# Fitting a nanobody to a helical site on tRNA-specific adenosine deaminase

A helical surface poses an awkward chemical problem: most of its backbone is already hydrogen-bonded, leaving a partner to recognize mainly side chains. At this site on tRNA-specific adenosine deaminase from the Terrabacteria group, those side chains mixed hydrocarbon with charges of both signs.

Target sequence: MIDLIKNNPDHRFMKEALKEAGKSLATGDVPVGCVIVKDDKIIARGHNVREKSNSLFGHAEMIAIQKAVKKIGCWRLDECCLYVTLEPCAMCSGAMIQARIKRLVYGSREPKFGAHQSIINLFDAPFNHHVQVVAGVLEEESSRLLKDFFKKIRQQKSLNKTIDMI

Starting nanobody: QVQLVESGGGLVQAGGSLRLSCAASGSTFNILSMGWYRQAPGKQRELVAAITLNDIEVYGDFVKGRFTISRGNAKNTVYLQMNSLSVEDTAVYYCAATLVTRSLRLERYWGQGTQVTVSS

A model of the two together, with the target as the first chain:
């Protein structure tokens, strides 16, 4: 029927972030993934490692930002676009602003911790740097992955209650 | 409990192909991801490929399009088609599954491993 934008770079890079989210599941963590792009090339990848690494800072965005800084050799990432499968929290949003990220693209909303229009909006605040934000790219795919993951958690919790009653 | 049983390993000449399979049995309802890791002597175990419950396929960087993971008809079986094998692919290949445990944490469970040896 209708063939659409076949080479949409935001969709292409968000698919790469989804692959990183899959790595989180494969290695035992909540499925959130991130890629950082400069000059149309991925320069850093990150996936959630908070549970596995027992690190408060084990968010996909933080991992990817640290890798990008090392690769560029500079704390400023002002020509970089960051793609993440889940709306960033306040910690990661602050890191993006401090690192001068040019553009943020994210998939699904995070109603409990999201800092782009769920809980607060750090990107509209009058800091000395503005990050351009694009929300909802591959939102259905990103949301389904998280929803199905948490559904399994709830199913196991329900089974635990049944077993404990025996 | 989940049991993972691998098959399909062996000796193959460089440039050749192998197909690994892994079947999960037991209480499989809590599996979130199945896949393959490998470990060469003196090296750390590394992700080769995985497929999530939502059919997202993941590959290690060294795969470079040579391997393909797929799910069998009975969703509890995964296959790894390995093409264009080289000596650097020689390792023990472990099937792995990521599961939700009773503690509501994610843990990886491992098969016994199958040897893949690529001769030049």
């Amino acid at each position: 029927m209708i063939d659409l934008i076949k080479n949409n770079p935001d969709h292409r890079f968000m698919k790469e972030a989804l692959k990183e989210a899959g790595k989180s599941l494969a290695t035992g963590d909540v499925p959130v993934g991130c890629v950082i792009v400069k000059d149309d090339k991925i320069i850093a990848r990150g996936h959630n490692v908070r549970e596995k690494s027992n690190s408060l800072f084990g968010h996909a965005e933080m991992i990817a930002i640290q890798k990008a800084v090392k690769k560029i050799g500079c704390w400023r990432l002002d020509e970089c676009c960051l793609y993440v499968t889940l709306e960033p929290c306040a910690m990661c949003s602050g890191a993006m602003i401090q690192a001068r990220i040019k553009r943020l693209v994210y998939g699904s909303r995070e109603p409990k911790f999201g800092a782009h229009q769920s809980i607060i909006n750090l990107f509209d605040a009058p800091f000395n740097h503005h990050v351009q934000v694009v929300a909802g790219v591959l939102e259905e795919e990103s949301s389904r992955l998280l929803k199905d993951f948490f559904k399994k958690i709830r199913q196991q919790k329900s089974l635990n209650k049944t077993i404990d009653m025996i | 409990q989940v049991q993972l049983v691998e098959s399909g390993g062996g000796l193959v000449q460089a440039g050749g192909s192998l197909r690994l399979s892994c079947a999960a049995s037991g209480s499989t309802f809590n599996i979130l991801s199945m896949g393959w890791y490998r470990q060469a002597p003196g090296k750390q175990r590394e992700l080769v490929a995985a497929i999530t419950l939502n059919d997202i396929e993941v590959y290690g960087d060294f795969v470079k399009g040579r391997f393909t993971i797929s799910r069998g008809n009975a969703k509890n079986t995964v296959y790894l088609q390995m093409n264009s094998l080289s000596v650097e692919d020689t390792a023990v290949y472990y099937c792995a599954a990521t599961l939700v445990t009773r503690s509501l944490r994610l843990e990886r469970y491992w098969g016994q491993g199958t040897q893949v040896t690529v001769s030049s």

Numbering is sequential along each chain, and residues belong to the binder unless assigned to the target. The nanobody's loops, CDR1 to CDR3, lay across two target segments, one around L25 and A26 and the other running from about L145 to D164. Each candidate was made from the best design so far, called the parent. All structures and effects on binding came from computation, not experiment.

## 1. S33A and L99R

With S33A and L99R, the predicted hold on the target was neither tighter nor looser, and the parent stayed. Alanine at CDR1 position 33 rested against target L25 as serine had. In CDR3, L99 had no steady contact, and arginine only grazed target Q156.

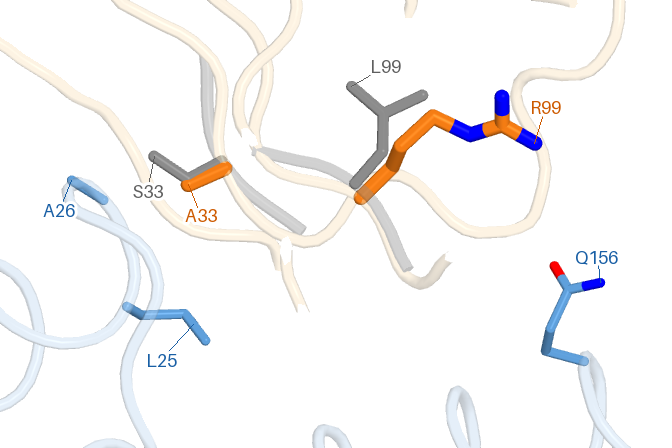
S33A and L99R near target L25, A26 and Q156, with old side chains gray, new ones orange and target residues blue. Only one of the repeated predictions is pictured each time, with dashes for its possible hydrogen bonds; the text counts only contacts that most of the models share.

## 2. D55G and L106P

In the modelled complex, the D55G/L106P candidate bound about as favorably as the parent and was not kept. CDR2 position 55 had no lasting contact either way. In CDR3, proline retained leucine's packing against target G28 and F149 but not D29. Y37 and T98 each lost a hydrogen bond to the target backbone, at no evident net cost.

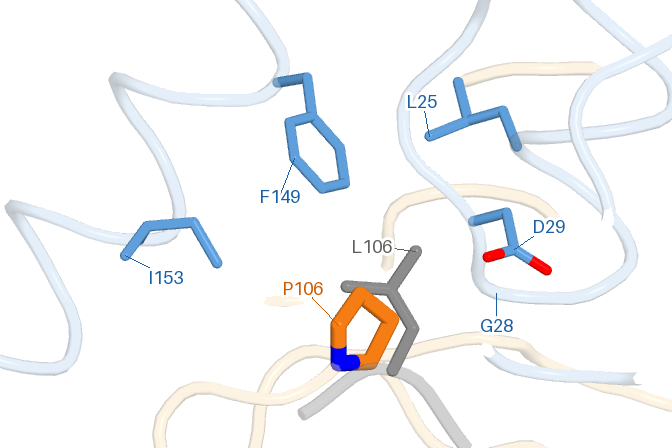
L106P beside target G28, D29 and F149.

## 3. S33F, T52V and T101G

The S33F/T52V/T101G candidate was a stronger predicted binder than the parent and replaced it. F33 covered target A26 as well as L25. V52 in CDR2 kept threonine's contacts with target G22 and L25, while CDR3 position 101 remained peripheral. Replacing two hydroxyl-bearing side chains with hydrocarbon plausibly suited this nonpolar patch, although no mutation was tested alone.

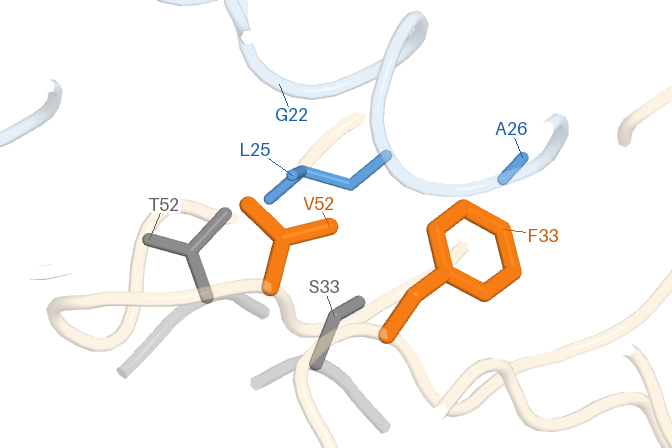
T52V and S33F with target G22, L25 and A26.

## 4. L99V and L106P

L99V with L106P was a winner for predicted binding, and both were carried forward. Local contacts did not explain why: V99 had no steady partner, and P106 kept target G28 but lost F149. CDR1 rearranged, however, with T28 replacing F29 against target L159 and the N30 backbone bonding to target Q156, so the benefit may have been indirect.

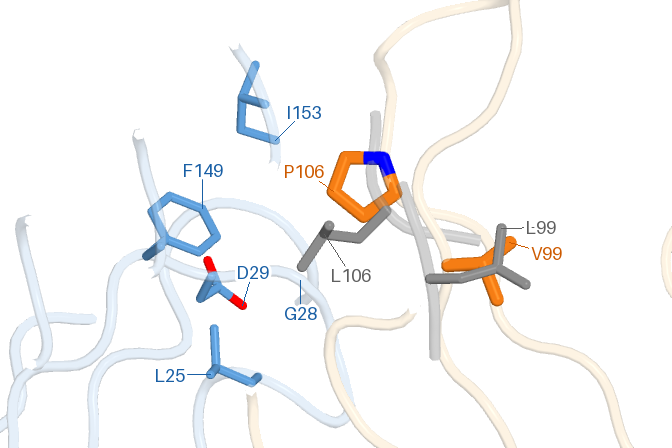
L106P and L99V with target L25, G28 and F149.

## 5. N30Q and G101M

After N30Q and G101M, computed binding remained comparable, and neither was retained. In CDR1, glutamine traded asparagine's hydrogen bonds to target Q156 for broader packing along target K152, Q155 and Q156, perhaps an even exchange. M101, like glycine, merely brushed the surface.

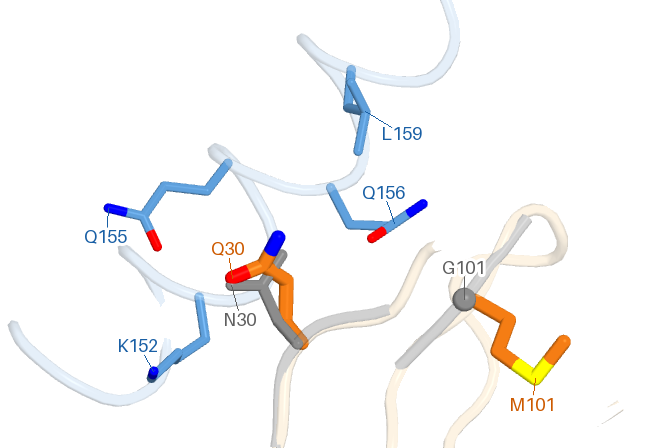
N30Q and G101M near target K152, Q155 and Q156.

## 6. F29R, L53R and L104A

Predicted affinity with F29R, L53R and L104A was compromised, so the parent stood. L53 in CDR2 had touched target L25, D148 and F149. Arginine lay instead along target L145 and D148, close to the like charge of target R144. In CDR3, A104 lost leucine's contact with target Q156, while position 29 stayed marginal. Both repulsion and lost packing may have contributed.

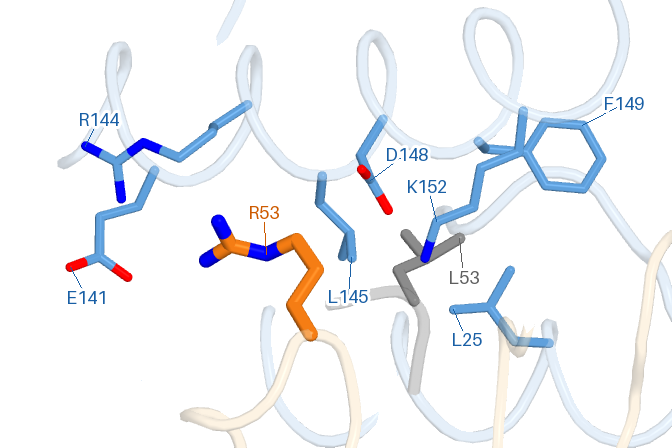
L53R among target L25, R144, L145, D148 and F149.

## 7. N30P, L32K and Y59F

With N30P, L32K and Y59F, the predicted hold was far looser, and the candidate was dropped. No reliable binding geometry emerged, leaving only the old contacts to interpret. Proline could not reproduce the hydrogen bonding of N30 to target Q156, and lysine brought charge to where L32 of CDR1 had met target F149 and K152. Either could have hurt, whereas Y59 had scarcely reached the target.

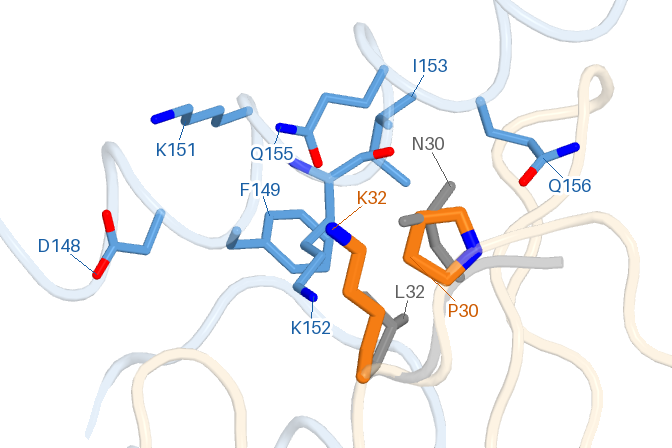
L32K and N30P, laid onto the parent's pose, near target F149, K152 and Q156.

## 8. F29Y, L32R and L53F

In the models, the F29Y/L32R/L53F candidate bound far less favorably than the parent and was discarded. It could not be placed with confidence. F29 had been peripheral, but both leucines had touched target F149, so added charge and bulk may have disrupted a shared hydrophobic contact.

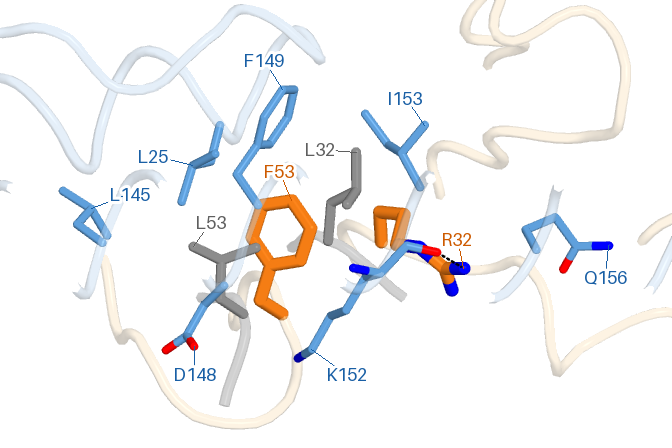
L53F and L32R with target L25, D148, F149 and K152.

## 9. N30T, L32M and P106E

Set against the parent, the N30T/L32M/P106E candidate was a much weaker predicted binder and went no further. The contacts offered little explanation: T30 and M32 kept their predecessors' partners, and E106 even added target F149. A carboxylate against that ring, or methionine's flexibility, may have carried a cost.

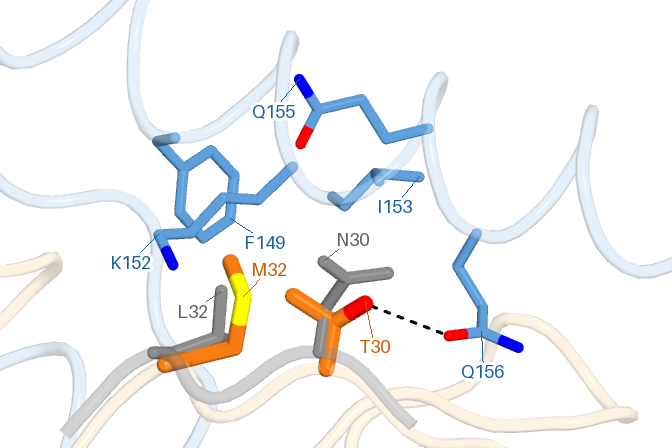
L32M and N30T beside target F149, K152 and Q156.

## 10. T28D, R102G and R108Q

Together, T28D, R102G and R108Q were neutral for predicted binding and were not adopted. In CDR1, D28 lost contact with target L159. In CDR3, G102 gave up the salt bridge to target D164, suggesting that it was dispensable. Hydrogen bonds persisted from the backbones of residues 28 and 102 to target Q156 and N160, and from residue 108 to the backbone of target A26.

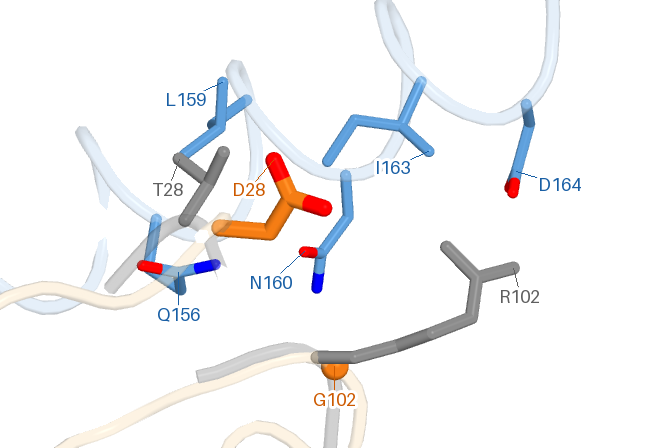
T28D and R102G with target Q156, L159, N160 and D164.

## 11. F33M and T98V

After F33M and T98V, computed binding deteriorated sharply, and the parent remained. The candidate had no dependable pose. Methionine removed the ring that had covered target L25 and A26, while valine in CDR3 lacked the hydroxyl with which T98 had probably bonded to the target A26 backbone. The two effects could not be separated.

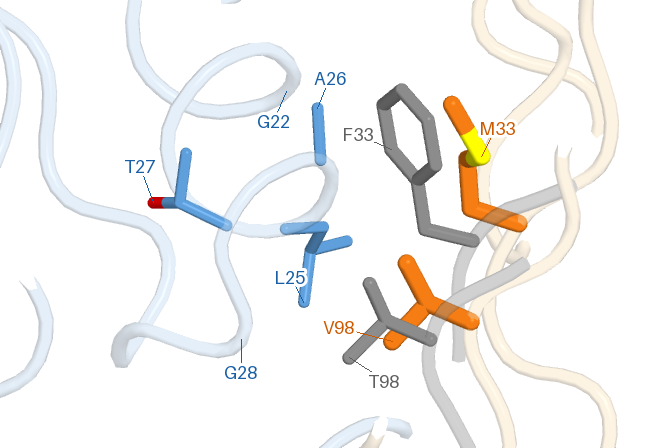
T98V and F33M near target L25, A26 and T27.

## 12. N54L, D55G and E107K

Predicted affinity with N54L, D55G and E107K improved, making this candidate the parent. In CDR2, N54 had hydrogen-bonded to target D148, whereas leucine packed against target R144, L145 and D148. Nearby, I56 gained contact with target L145. Broader nonpolar burial may have outweighed the lost bond. Positions 55 and 107 had no steady contacts, but their altered charges could also have mattered.

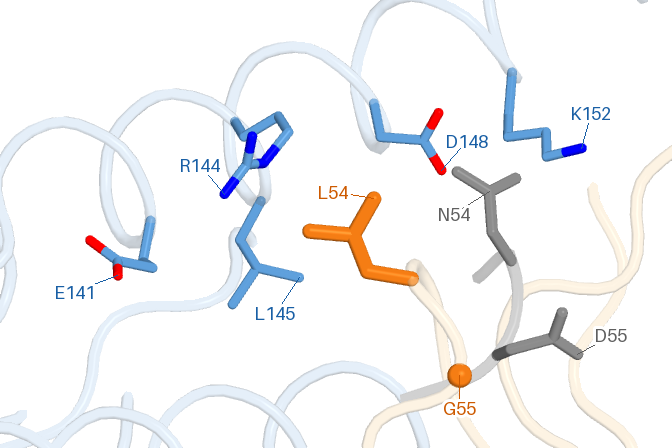
N54L and D55G with target R144, L145 and D148.

## 13. L53Y, R102K and R108H

With L53Y, R102K and R108H, the predicted hold was looser, and the mutations were set aside. Tyrosine kept leucine's partners and added hydrogen bonds to the target backbone at L145 and F149, but neighboring L54 lost target D148. K102 formed no salt bridge, and H108 shifted its packing from target A26 to T27. The new bonds may not have repaid the cost of burying a hydroxyl.

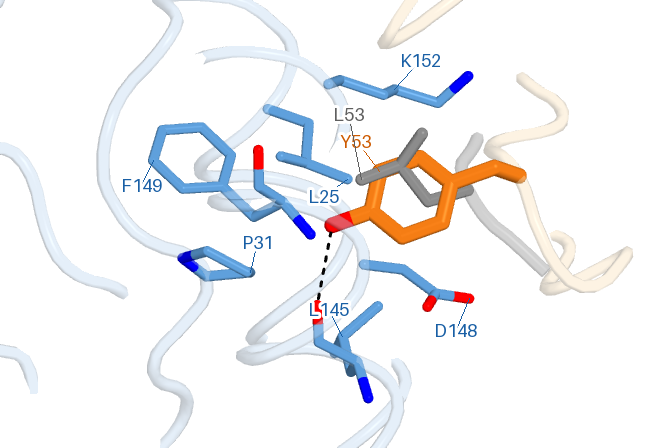
L53Y among target L25, L145, D148 and F149.

## 14. F29N, V100Y and G101H

In the modelled complex, the F29N/V100Y/G101H candidate bound much less favorably than the parent, which was retained. V100 in CDR3 had sat against target I153 and Q156, while tyrosine met I153 and F149. N29 exchanged packing on target Q155 for a backbone hydrogen bond to target K152, with which N30 lost contact. H101 stayed peripheral. The bulkier tyrosine may have displaced CDR1.

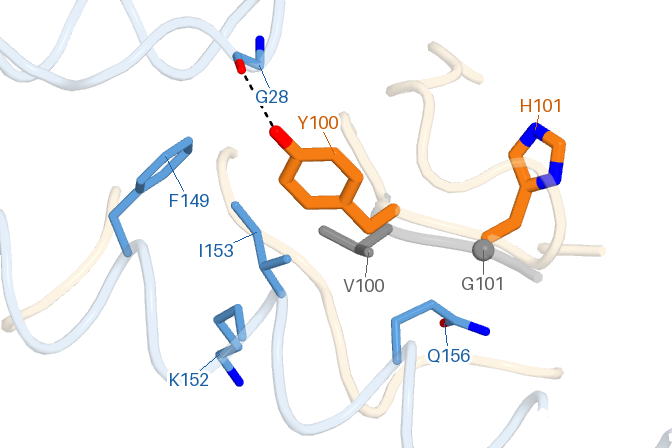
V100Y and G101H near target F149, I153 and Q156.

## 15. L53W and R108Y

Compared with the parent, the L53W/R108Y candidate was a far weaker predicted binder and was rejected. Tryptophan left target L25, F149 and K152 for R144 and L145, and L54 lost target L145 and D148. The indole was plausibly too large for leucine's place. Y108 also moved its hydrogen bond and packing from target A26 to T27.

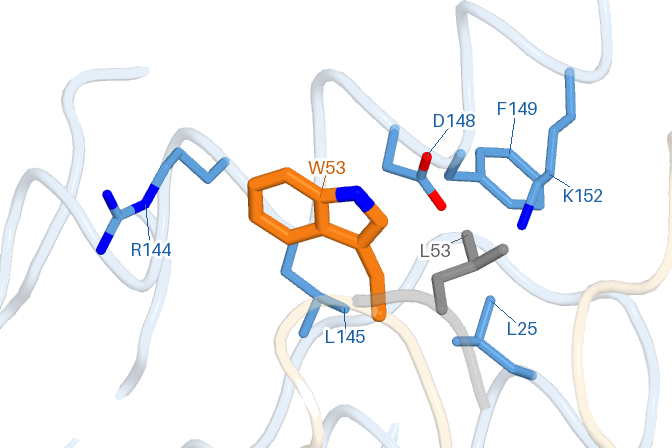
L53W with target L25, R144, L145, D148 and F149.

## 16. R102S and L104K

R102S with L104K lost heavily in predicted binding, and neither was kept. S102 still touched target N160 but lost the hydrogen bond to it and the salt bridge to target D164. K104 abandoned leucine's packing on target Q156 and K157, perhaps repelled by the latter. Because candidate 10 had tolerated losing the salt bridge, suspicion fell more on L104K or the missing hydrogen bond.

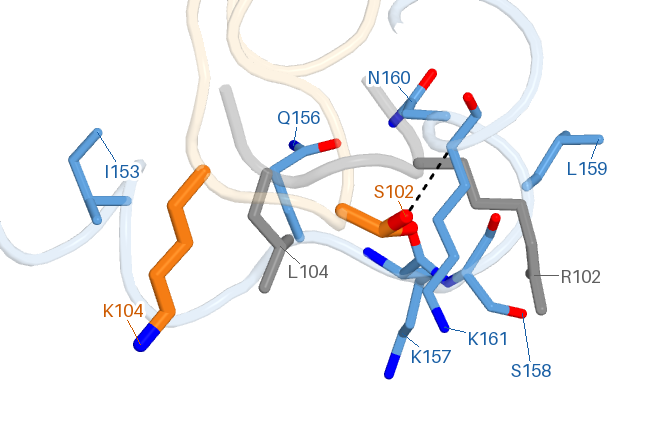
R102S and L104K near target Q156, K157 and N160, with the parent laid onto the new pose.

## 17. L32Y and L53V

After L32Y and L53V, computed binding deteriorated greatly, and the parent stood. No trustworthy pose was found. Both leucines had packed against target F149 and K152, so enlarging one and shortening the other probably spoiled the fit, even without adding charge.

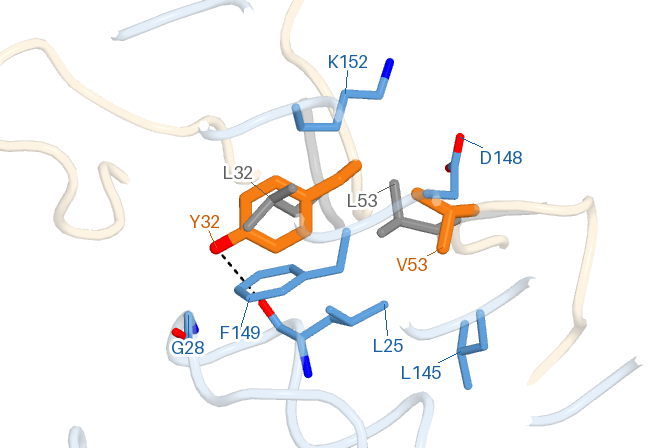
L53V and L32Y with target L25, D148, F149 and K152.

## What the site favored

Candidate 12 was the best design overall, carrying S33F, T52V, N54L, D55G, L99V, T101G, L106P and E107K. Its predicted binding was far better than the starting nanobody's, with moderate confidence in the modelled interface.

Final sequence: QVQLVESGGGLVQAGGSLRLSCAASGSTFNILFMGWYRQAPGKQRELVAAIVLLGIEVYGDFVKGRFTISRGNAKNTVYLQMNSLSVEDTAVYYCAATVVGRSLRPKRYWGQGTQVTVSS

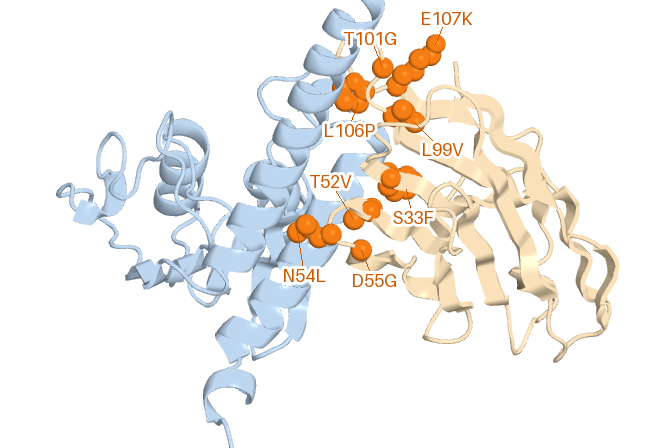
The final complex, with the target pale blue, the binder pale orange and side chains that differ from the start as orange spheres.

The predictions favored a closely fitted nonpolar center, although mutations always came in groups and individual preferences remained inferences. Leucines at 32 and 53 flanked target F149, and every candidate that replaced either fared worse. Aromatic F33 and compact V52 covered the patch around target L25, L54 reached target L145, and aliphatic V100 and L104 lay along target I153, Q156 and K157.

Around this center, the favored design kept hydrogen bonds from N30 to target Q156, from T98 and R108 to the target A26 backbone, and from the backbone of residue 102 to target N160. Positions 55, 99 and 101 appeared more permissive. The predictions argued against charge or altered shape at 32 and 53, a bulky ring at 100, a short or charged residue at 104, and removing the F33 ring and T98 hydroxyl together.